# Mutating a minibinder against an MbnP-like protein

The target is the copper-binding protein MbnP-like domain-containing protein from Flexibacter flexilis.

Target sequence: MRFFFSSLGLLIVFLANAQDVTKLKIIPKFKTDKLVLHKTYCIGKDSLTITNLKFYITDLQYFKNDSLVGSSSKKAYLIDAFETISQEIIESKLFDFNKIKFKLGIDSLTNVAGVLDGNLDPIHGMYWTWQSGYINFKLEGIADNCPARNHKFYWHIGGYLEPFYAMREIELNCNARNSAEIFIQIDQLFTLIDVSKIYQVMSPSEKSVQIANQFPEIFKMTQE

Starting minibinder: SVDEIFAKFSPEDQERLYAIYDRLKAAGKITEDHLDYLAEIIYETDGNADEALEFLKYIEKNQ

Computed backbone of the complex, before any changes:
């Protein structure tokens, strides 16, 4: 009898807290599975291991039938595949939406403002120098078809000055809802970009733009 | 130092790197942050001279 009362009390508290605000969960994926860092995956006959994934989501907005219904409580979110807490965005309000828009990366104006704090603090390892600015998307690992020593690849994707502008806008449609899971399909990125040819990208370049152009293709919202 | 950073490259690659570095240094455009990141590129890429050159070229172009 004591155990049943304790369990009921915990359930009531959790249900009340879970229903008050909009929540988005940003889930890195590899095929049908959640991405596991340091796990070796196969794409065709080639092997791939992801060792680091970080990226910025900025200017997150919620729409209902093309009308803006709310903006995110924070300007910038640093999503880190190592840090599960970073993958949950919790708003201050409950929104009813059927579309979201956000930027993958940091816009020109924020980059020109220079080094900032909070999620934009350089201590997170997502800032280059003044001229190059923020790293919008960092993906590192080992691919057996990568020709670099030890098969290591580094995709540090950023740049806020033309012709190598790397921020991309993402738009996702869904049935009306109050919370969502958003998948970023890392496996799909490696079918779109050949890591045997583009494998070390450490500053803004044509290679950065080629990779950034694929970002709208790899985000998916769950249908439920 | 930059000499320690460039030491692992071939003589040909060192010539390419110093050519750009010396122009930037003479112009007062190289900071400690640039040297730190240049060292990071070289460490992470195990001596990829082309990536180090891309970084220096980008800094020079965007002055």
């Amino acid at each position: 009898m004591r155990f049943f009362f304790s369990s009921l009390g915990l359930l009531i508290v959790f249900l009340a807290n879970a229903q008050d605000v909009t929540k988005l969960k940003i889930i890195p994926k590899f095929k049908t599975d959640k991405l596991v860092l340091h796990k070796t995956y196969c794409i065709g006959k080639d092997s791939l291991t992801i060792t680091n994934l970080k990226f910025y989501i900025t200017d997150l907005q919620y729409f209902k039938n093309d009308s803006l219904v709310g903006s995110s409580s924070k300007k910038a979110y640093l999503i880190d595949a190592f840090e599960t807490i970073s993958q949950e965005i919790i708003e201050s309000k409950l929104f009813d939406f059927n579309k979201i828009k956000f930027k993958l990366g940091i816009d020109s104006l924020t980059n020109v403002a220079g080094v900032l704090d909070g999620n934009l603090d350089p201590i997170h390892g997502m800032y280059w120098t003044w001229q190059s600015g923020y790293i919008n998307f960092k993906l590192e690992g080992i691919a057996d078809n990568c020709p670099a020593r030890n098969h290591k690849f580094y995709w540090h994707i950023g740049g806020y000055l033309e012709p190598f502008y790397a921020m991309r806008e993402i738009e996702l449609n869904c049935n009306a809802r109050n919370s969502a899971e958003i998948f970023i399909q890392i496996d799909q990125l490696f079918t779109l970009i050949d890591v045997s040819k583009i494998y070390q990208v450490m500053s803004p370049s044509e290679k950065s733009v080629q990779i950034a152009n694929q970002f709208p293709e790899i985000f998916k919202m769950t249908q439920e | 130092s930059v000499d320690e950073i460039f030491a692992k490259f071939s003589p040909e690659d060192q010539e390419r790197l110093y050519a750009i570095y010396d122009r930037l240094k003479a112009a007062g455009k190289i900071t400690e942050d640039h040297l730190d990141y240049l060292a990071e590129i070289i460490y992470e890429t195990d001596g990829n001279a082309d990536e180090a050159l891309e970084f220096l070229k980008y800094i020079e172009k965007n002055q």

Every structure and binding effect here is computed, not measured.

## E to H at position 54

The variant with E to H at position 54 is predicted to bind about as well as the starting design. In the binder's fourth helix, E54 only grazes the target's S203 and S205. Histidine rests against S205 and hydrogen bonds to the backbone of target P204, but binder E51 loses its salt bridge to target K207. These changes may cancel out. The starting design remains the current lead.

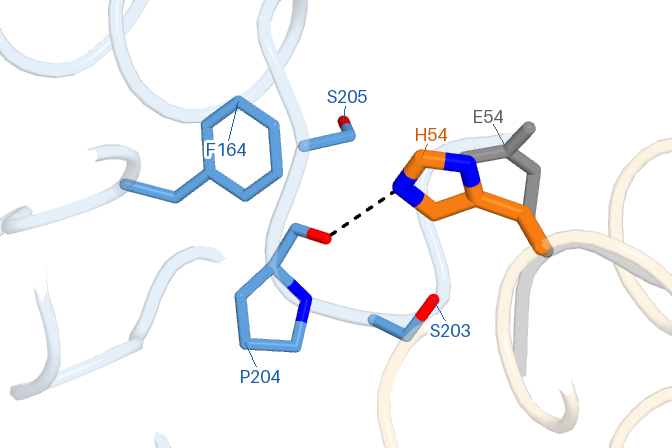
E to H at position 54, with the old side chain in gray, the new one in orange, and target F164, S203, P204 and S205 in blue. These views use one predicted model apiece and draw its polar contacts as dashes; the description keeps to bonds found in a majority of the models.

## E to R at position 44

E to R at position 44, in the third helix, disfavors predicted binding. The glutamate lies against target Y154 and hydrogen bonds to it through both side chain and backbone. The mutant cannot be placed reliably on the target, so disruption of those contacts is only a possible explanation. It is dropped.

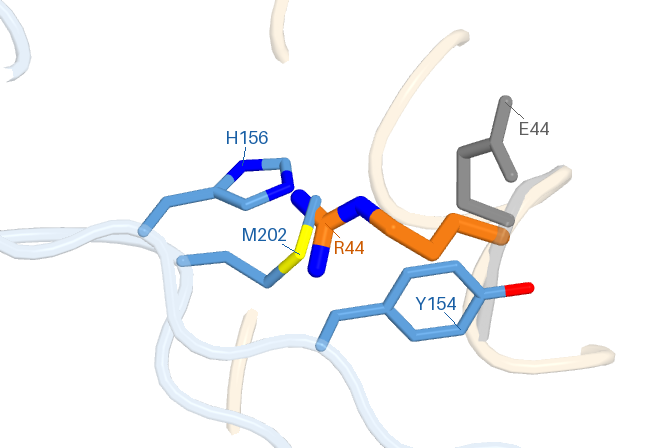
E to R at position 44, overlaid on the earlier design's pose beside target Y154, H156 and M202.

## H to Y at position 34, E to D at 51, Y to H at 58

Consider H to Y at position 34, E to D at position 51 and Y to H at position 58. Together they lower predicted affinity, and none is kept.

All three original residues touch the target: H34 meets its T129 and Q131, E51 reaches its Q200, M202 and K207, and Y58 nestles among its Q131, S132, F164 and P204. The mutant's binding geometry is uncertain, and this comparison cannot single out a culprit.

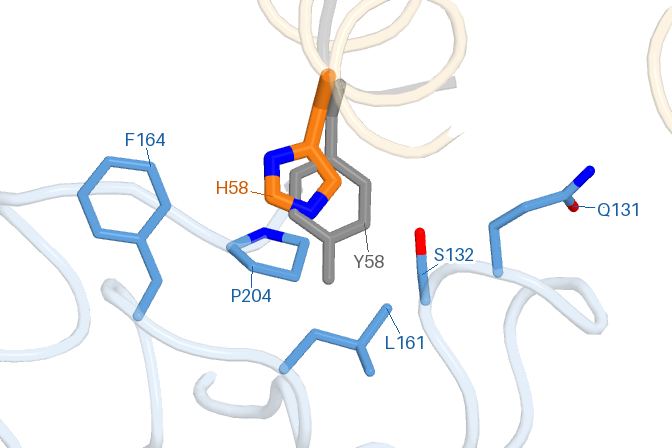
Y to H at position 58, overlaid on the earlier design's pose among target Q131, S132, L161, F164 and P204.

## E to I at position 44, N to T at 48, F to S at 55

The variant combining E to I at position 44, N to T at position 48 and F to S at position 55 is predicted to bind worse and is set aside.

Isoleucine cannot make the side-chain hydrogen bond from E44 to target Y154. Threonine may miss the bond from loop residue N48 to target Q200, and serine lacks the ring that F55 lays against target T129 and S203. Any of these could matter, and there is no dependable model of the complex to consult.

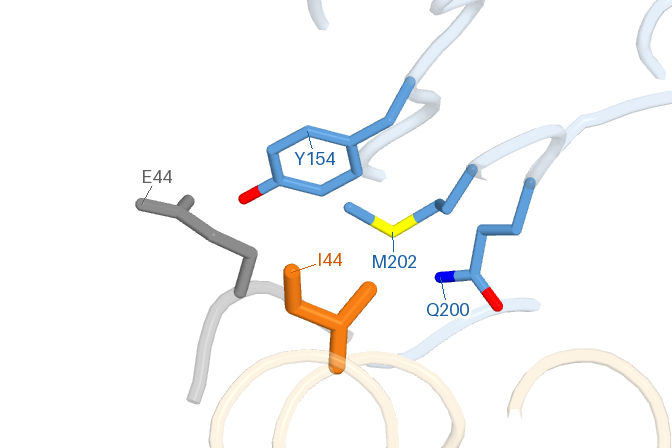
E to I at position 44, with target Y154, Q200 and M202.

## E to P at position 32, E to M at 44, Y to F at 58

Together, E to P at position 32, E to M at position 44 and Y to F at position 58 have a roughly neutral influence on predicted binding, so the current lead stays.

Position 32 makes no lasting contact in either form. M44 keeps the packing and backbone hydrogen bond with target Y154, giving up the side-chain bond while gaining contact with target M202. F58 loses the hydrogen bond to the backbone of target Q131 but keeps tyrosine's packing partners. This suggests that the ring matters more than the hydroxyl, although the mutations could be offsetting one another.

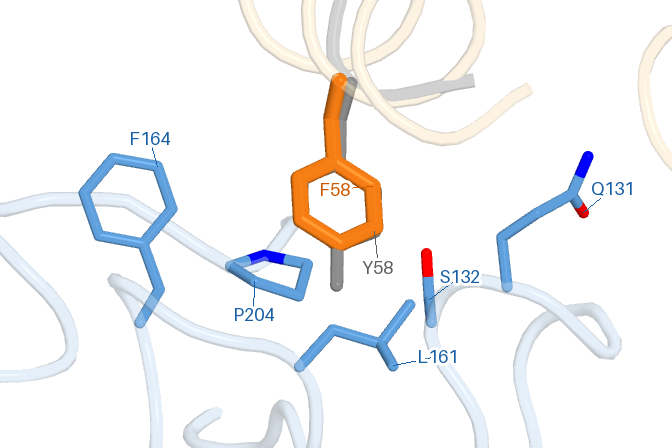
Y to F at position 58, with target Q131, S132, L161, F164 and P204.

## E to D at position 51

Take E to D at position 51 on its own. Computed affinity falls, and the glutamate stays. From the fourth helix, E51 lies along target Q200, hydrogen bonds to the backbone of target M202 and pairs with target K207. Aspartate has the same charge but is one carbon shorter. The mutant's placement is unresolved, but the result suggests that reach matters here.

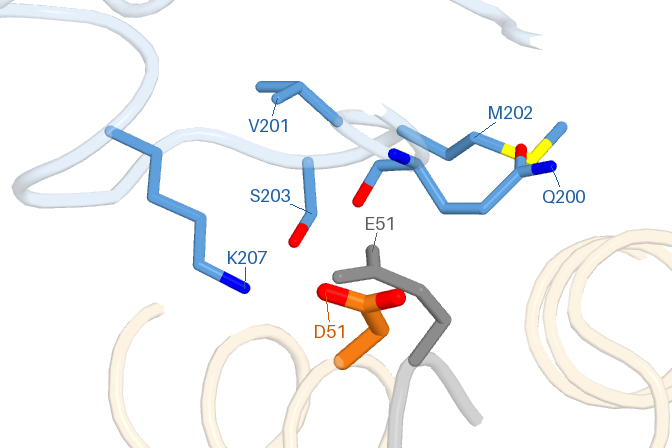
E to D at position 51, with target Q200, V201, M202, S203 and K207.

## E to K at position 51

The mutant with E to K at position 51 is expected to bind worse and is discarded. Lysine is long, but it cannot accept a hydrogen bond from the backbone of target M202, and it would bring a positive charge near target K207. That reasoning rests on chemistry, since no trustworthy bound structure emerges.

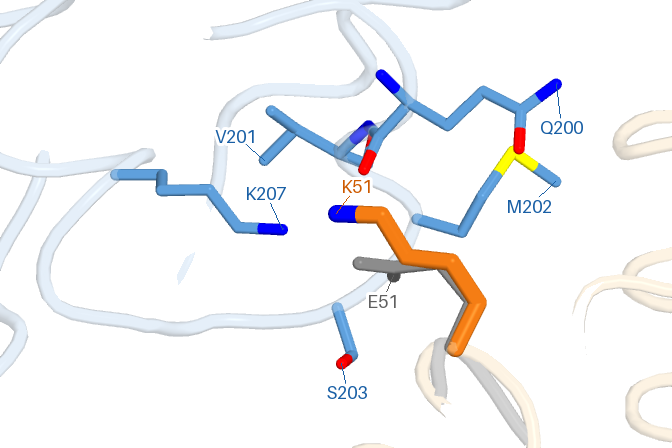
E to K at position 51, overlaid on the earlier design's pose near target Q200, M202 and K207.

## Y to A at position 58

Y to A at position 58 disfavors modelled binding and is not adopted. Alanine removes the ring that sits among target Q131, S132, F164 and P204, along with its hydroxyl, and the binder's position becomes uncertain. Since the mutant containing phenylalanine holds up without that hydroxyl, lost packing is the likelier cause.

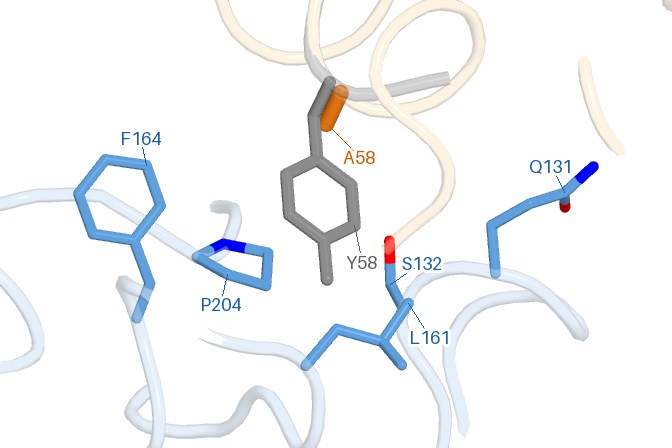
Y to A at position 58, overlaid on the earlier design's pose among target Q131, S132, L161, F164 and P204.

## E to R at position 44, E to H at 54, N to R at 62

Consider E to R at position 44, E to H at position 54 and N to R at position 62. Predicted affinity rises sharply, and this mutant becomes the current lead.

R44 gives up hydrogen bonding to target Y154 but still lies against it, while also touching target M202 and forming a salt bridge with target E140. H54 leans on target S205. In the binder's terminal loop, N62 rests only against target L161, whereas R62 stretches along the target's W130 and Q131 and hydrogen bonds to its Y160 and the backbone of W130. Arginine plausibly suits both 44 and 62 because it pairs a long stem for packing with a charged, hydrogen-donating tip.

Other contacts shift too. New hydrogen bonds join the binder's K29 backbone to target Q131, H34 to target T129, and the F55 backbone to target S203. Meanwhile, E51 loses its salt bridge to target K207, and Y58 lets go of target Q131.

Alone, R44 is predicted to hurt and H54 to be neutral. R62 has not been added by itself, so the gain belongs to the combination.

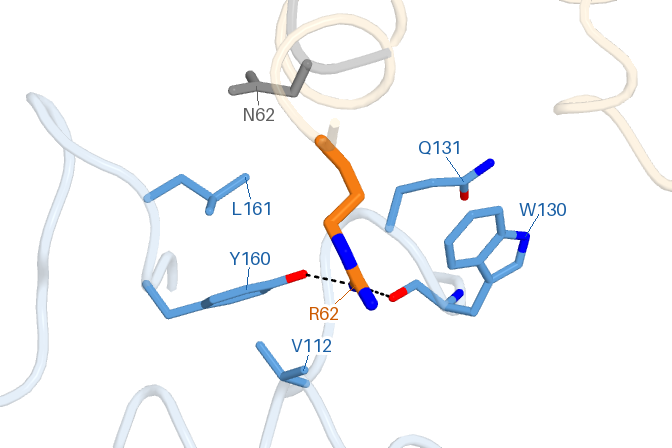
N to R at position 62, with target V112, W130, Q131, Y160 and L161.

## D to N at position 33

The variant with D to N at position 33 is predicted to bind far worse than the current lead, so D33 stays. This third-helix aspartate only brushes target T129, and asparagine makes no stable contact. Nearby, H34 loses its hydrogen bond to target T129, and Y37 its packing against target M202. Removing the charge may unsettle this part of the helix, but the residue's own contacts do not explain so large a loss.

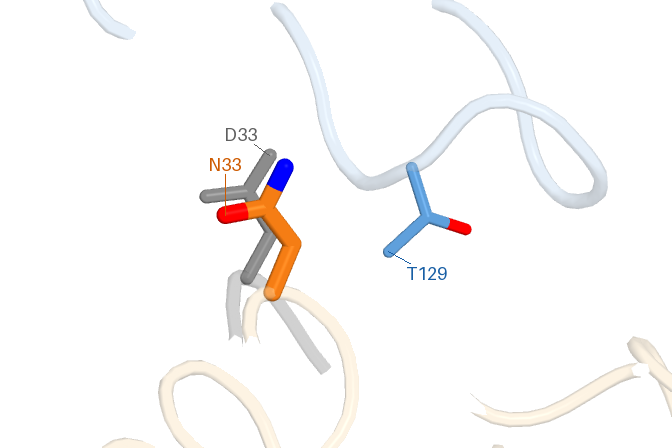
D to N at position 33, with target T129.

## Y to H at position 37

Y to H at position 37 strongly disfavors predicted binding and is rejected. From the third helix, Y37 presses against the target's W128 and M202, hydrogen bonding to W128 and to the backbone of M202. Histidine is smaller and more polar, and probably cannot span the same partners, though the mutant gives no reliable structure to confirm this.

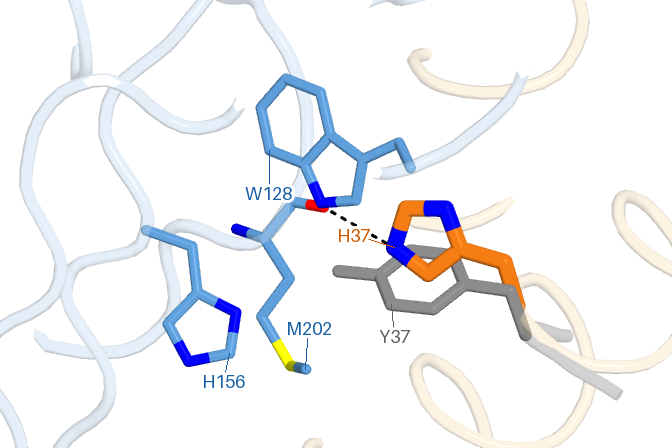
Y to H at position 37, with target W128, H156 and M202.

## E to V at position 51

With E to V at position 51, computed affinity drops steeply, and the current lead stands. Even without its salt bridge, E51 still contacts target Q200 and bonds to the backbone of target M202. Valine's short, nonpolar side chain cannot make that bond and is also less comfortable in a helix. How this mutant would sit is unclear, but aspartate, lysine and valine together suggest a need for a hydrogen bond acceptor with glutamate's reach.

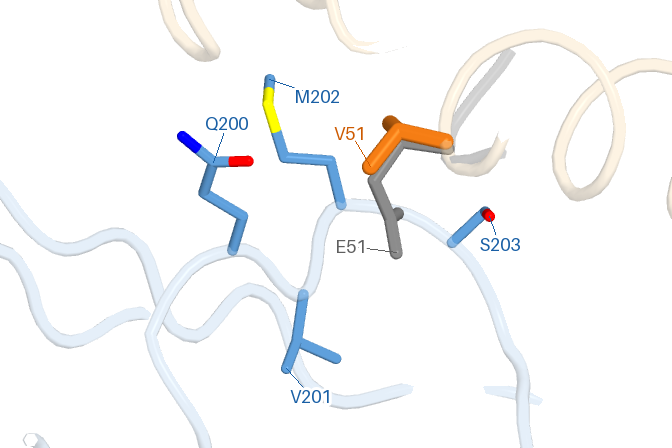
E to V at position 51, overlaid on the earlier design's pose beside target Q200, V201, M202 and S203.

## K to L at position 61

The mutant with K to L at position 61 is predicted to bind better and becomes the current lead. At the end of the fourth helix, K61 skims the target's L161, E162 and P163. Leucine skims the same residues plus target F164. A nonpolar side chain may suit this largely hydrophobic loop, but such faint contacts do not fully explain the gain.

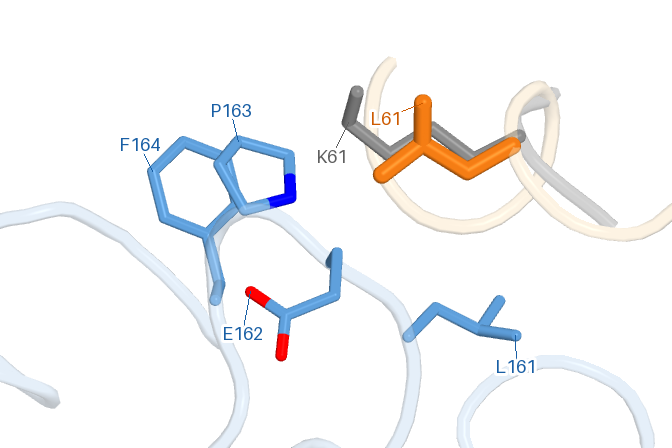
K to L at position 61, with target L161, E162, P163 and F164.

## N to L at position 48

N to L at position 48 weakens modelled binding and is not carried forward. In the current lead, N48 is only in glancing contact with target Q200. Leucine loses even that, although E51 picks up target V201. The contacts say little here; asparagine may simply be better at shaping the loop between the third and fourth helices.

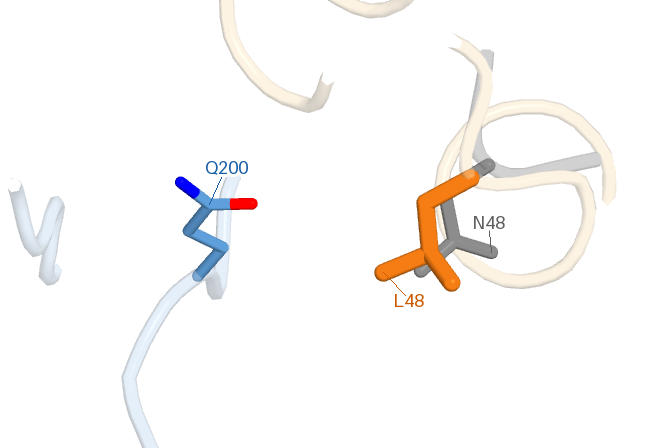
N to L at position 48, with target Q200.

## R to L at position 62

Consider R to L at position 62. Predicted affinity is essentially unchanged, so the current lead keeps its arginine.

Leucine gives up the hydrogen bonds to target W130 and Y160 and instead settles against target Q131, S132, Y160 and L161. Elsewhere, binder D33, T45 and E51 gain contacts, while K29 and H34 lose hydrogen bonds to target Q131 and F55 leaves target T129. The trade appears even, suggesting that arginine's polar contacts are replaceable.

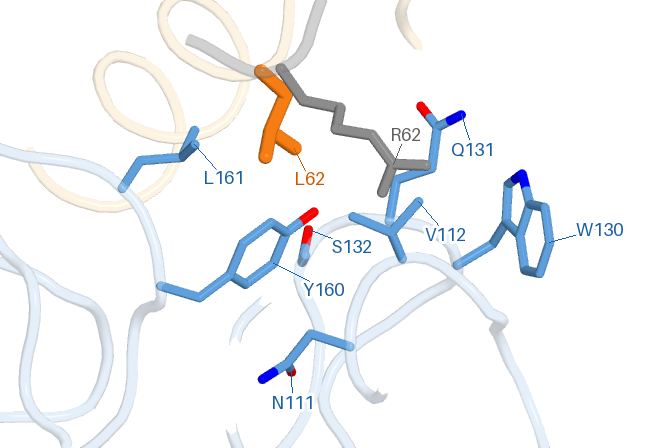
R to L at position 62, with target residues including W130, Q131, S132, Y160 and L161.

## Y to R at position 18, D to A at 33, D to E at 50

The variant with Y to R at position 18, D to A at position 33 and D to E at position 50 is expected to bind about equally well and does not replace the current lead.

Positions 18 and 50 make no persistent target contact before or after. A33 brushes target T129 as aspartate does, and binder F55 loses its contacts with target S203. Unless the other mutations compensate, position 33 needs no negative charge, so charge loss alone is a poor explanation for the asparagine result.

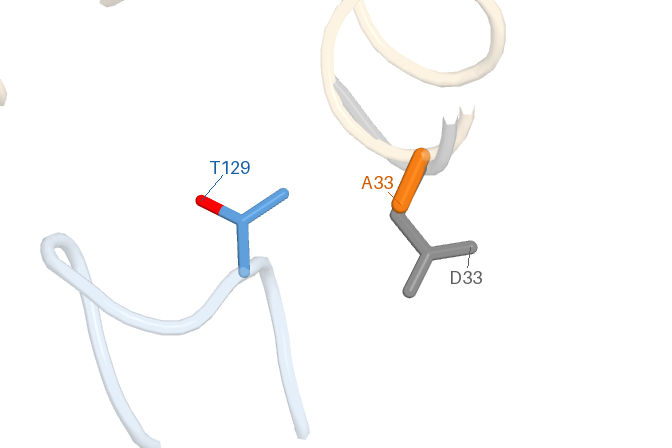
D to A at position 33, with target T129.

## The final design

The best design carries E to R at position 44, E to H at position 54, K to L at position 61 and N to R at position 62. It is predicted to bind far better than the start, with a confidently modelled interface.

Final sequence: SVDEIFAKFSPEDQERLYAIYDRLKAAGKITEDHLDYLAEIIYRTDGNADEALHFLKYIELRQ

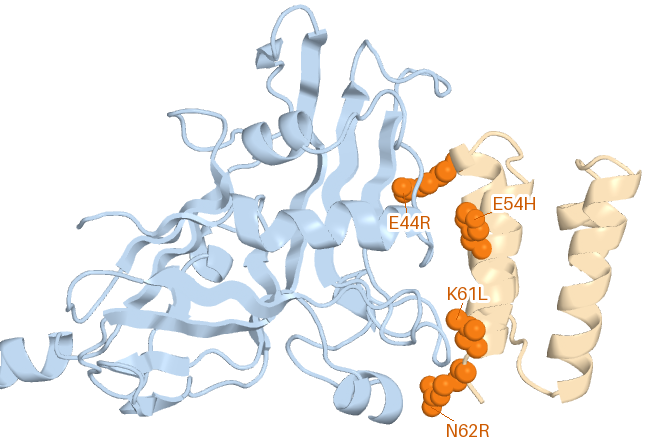
The whole final complex, with the target in pale blue, the binder in pale orange and side chains that differ from the start as orange spheres.

## What this target wants

The predictions favor a binder anchored by Y37 and E51, both hydrogen bonded to the backbone of target M202, and by a large aromatic ring at 58 against target F164 and P204. Binder H34, I41, T45, F55 and I59 add packing, and D46 pairs with target R149, though none of these is tested individually.

Around that core, the predictions favor R44 near target E140, H54 on target S205 and R62 beside target Y160 as a set, with leucine a comparable choice at 62. They also prefer leucine to lysine at 61, next to the target's largely hydrophobic loop.

They disfavor histidine at 37, alanine at 58, and a shorter, nonpolar or positive side chain at 51. They also argue against adding R44 alone, and against asparagine at 33 or leucine at 48, even though those two positions hardly touch the target.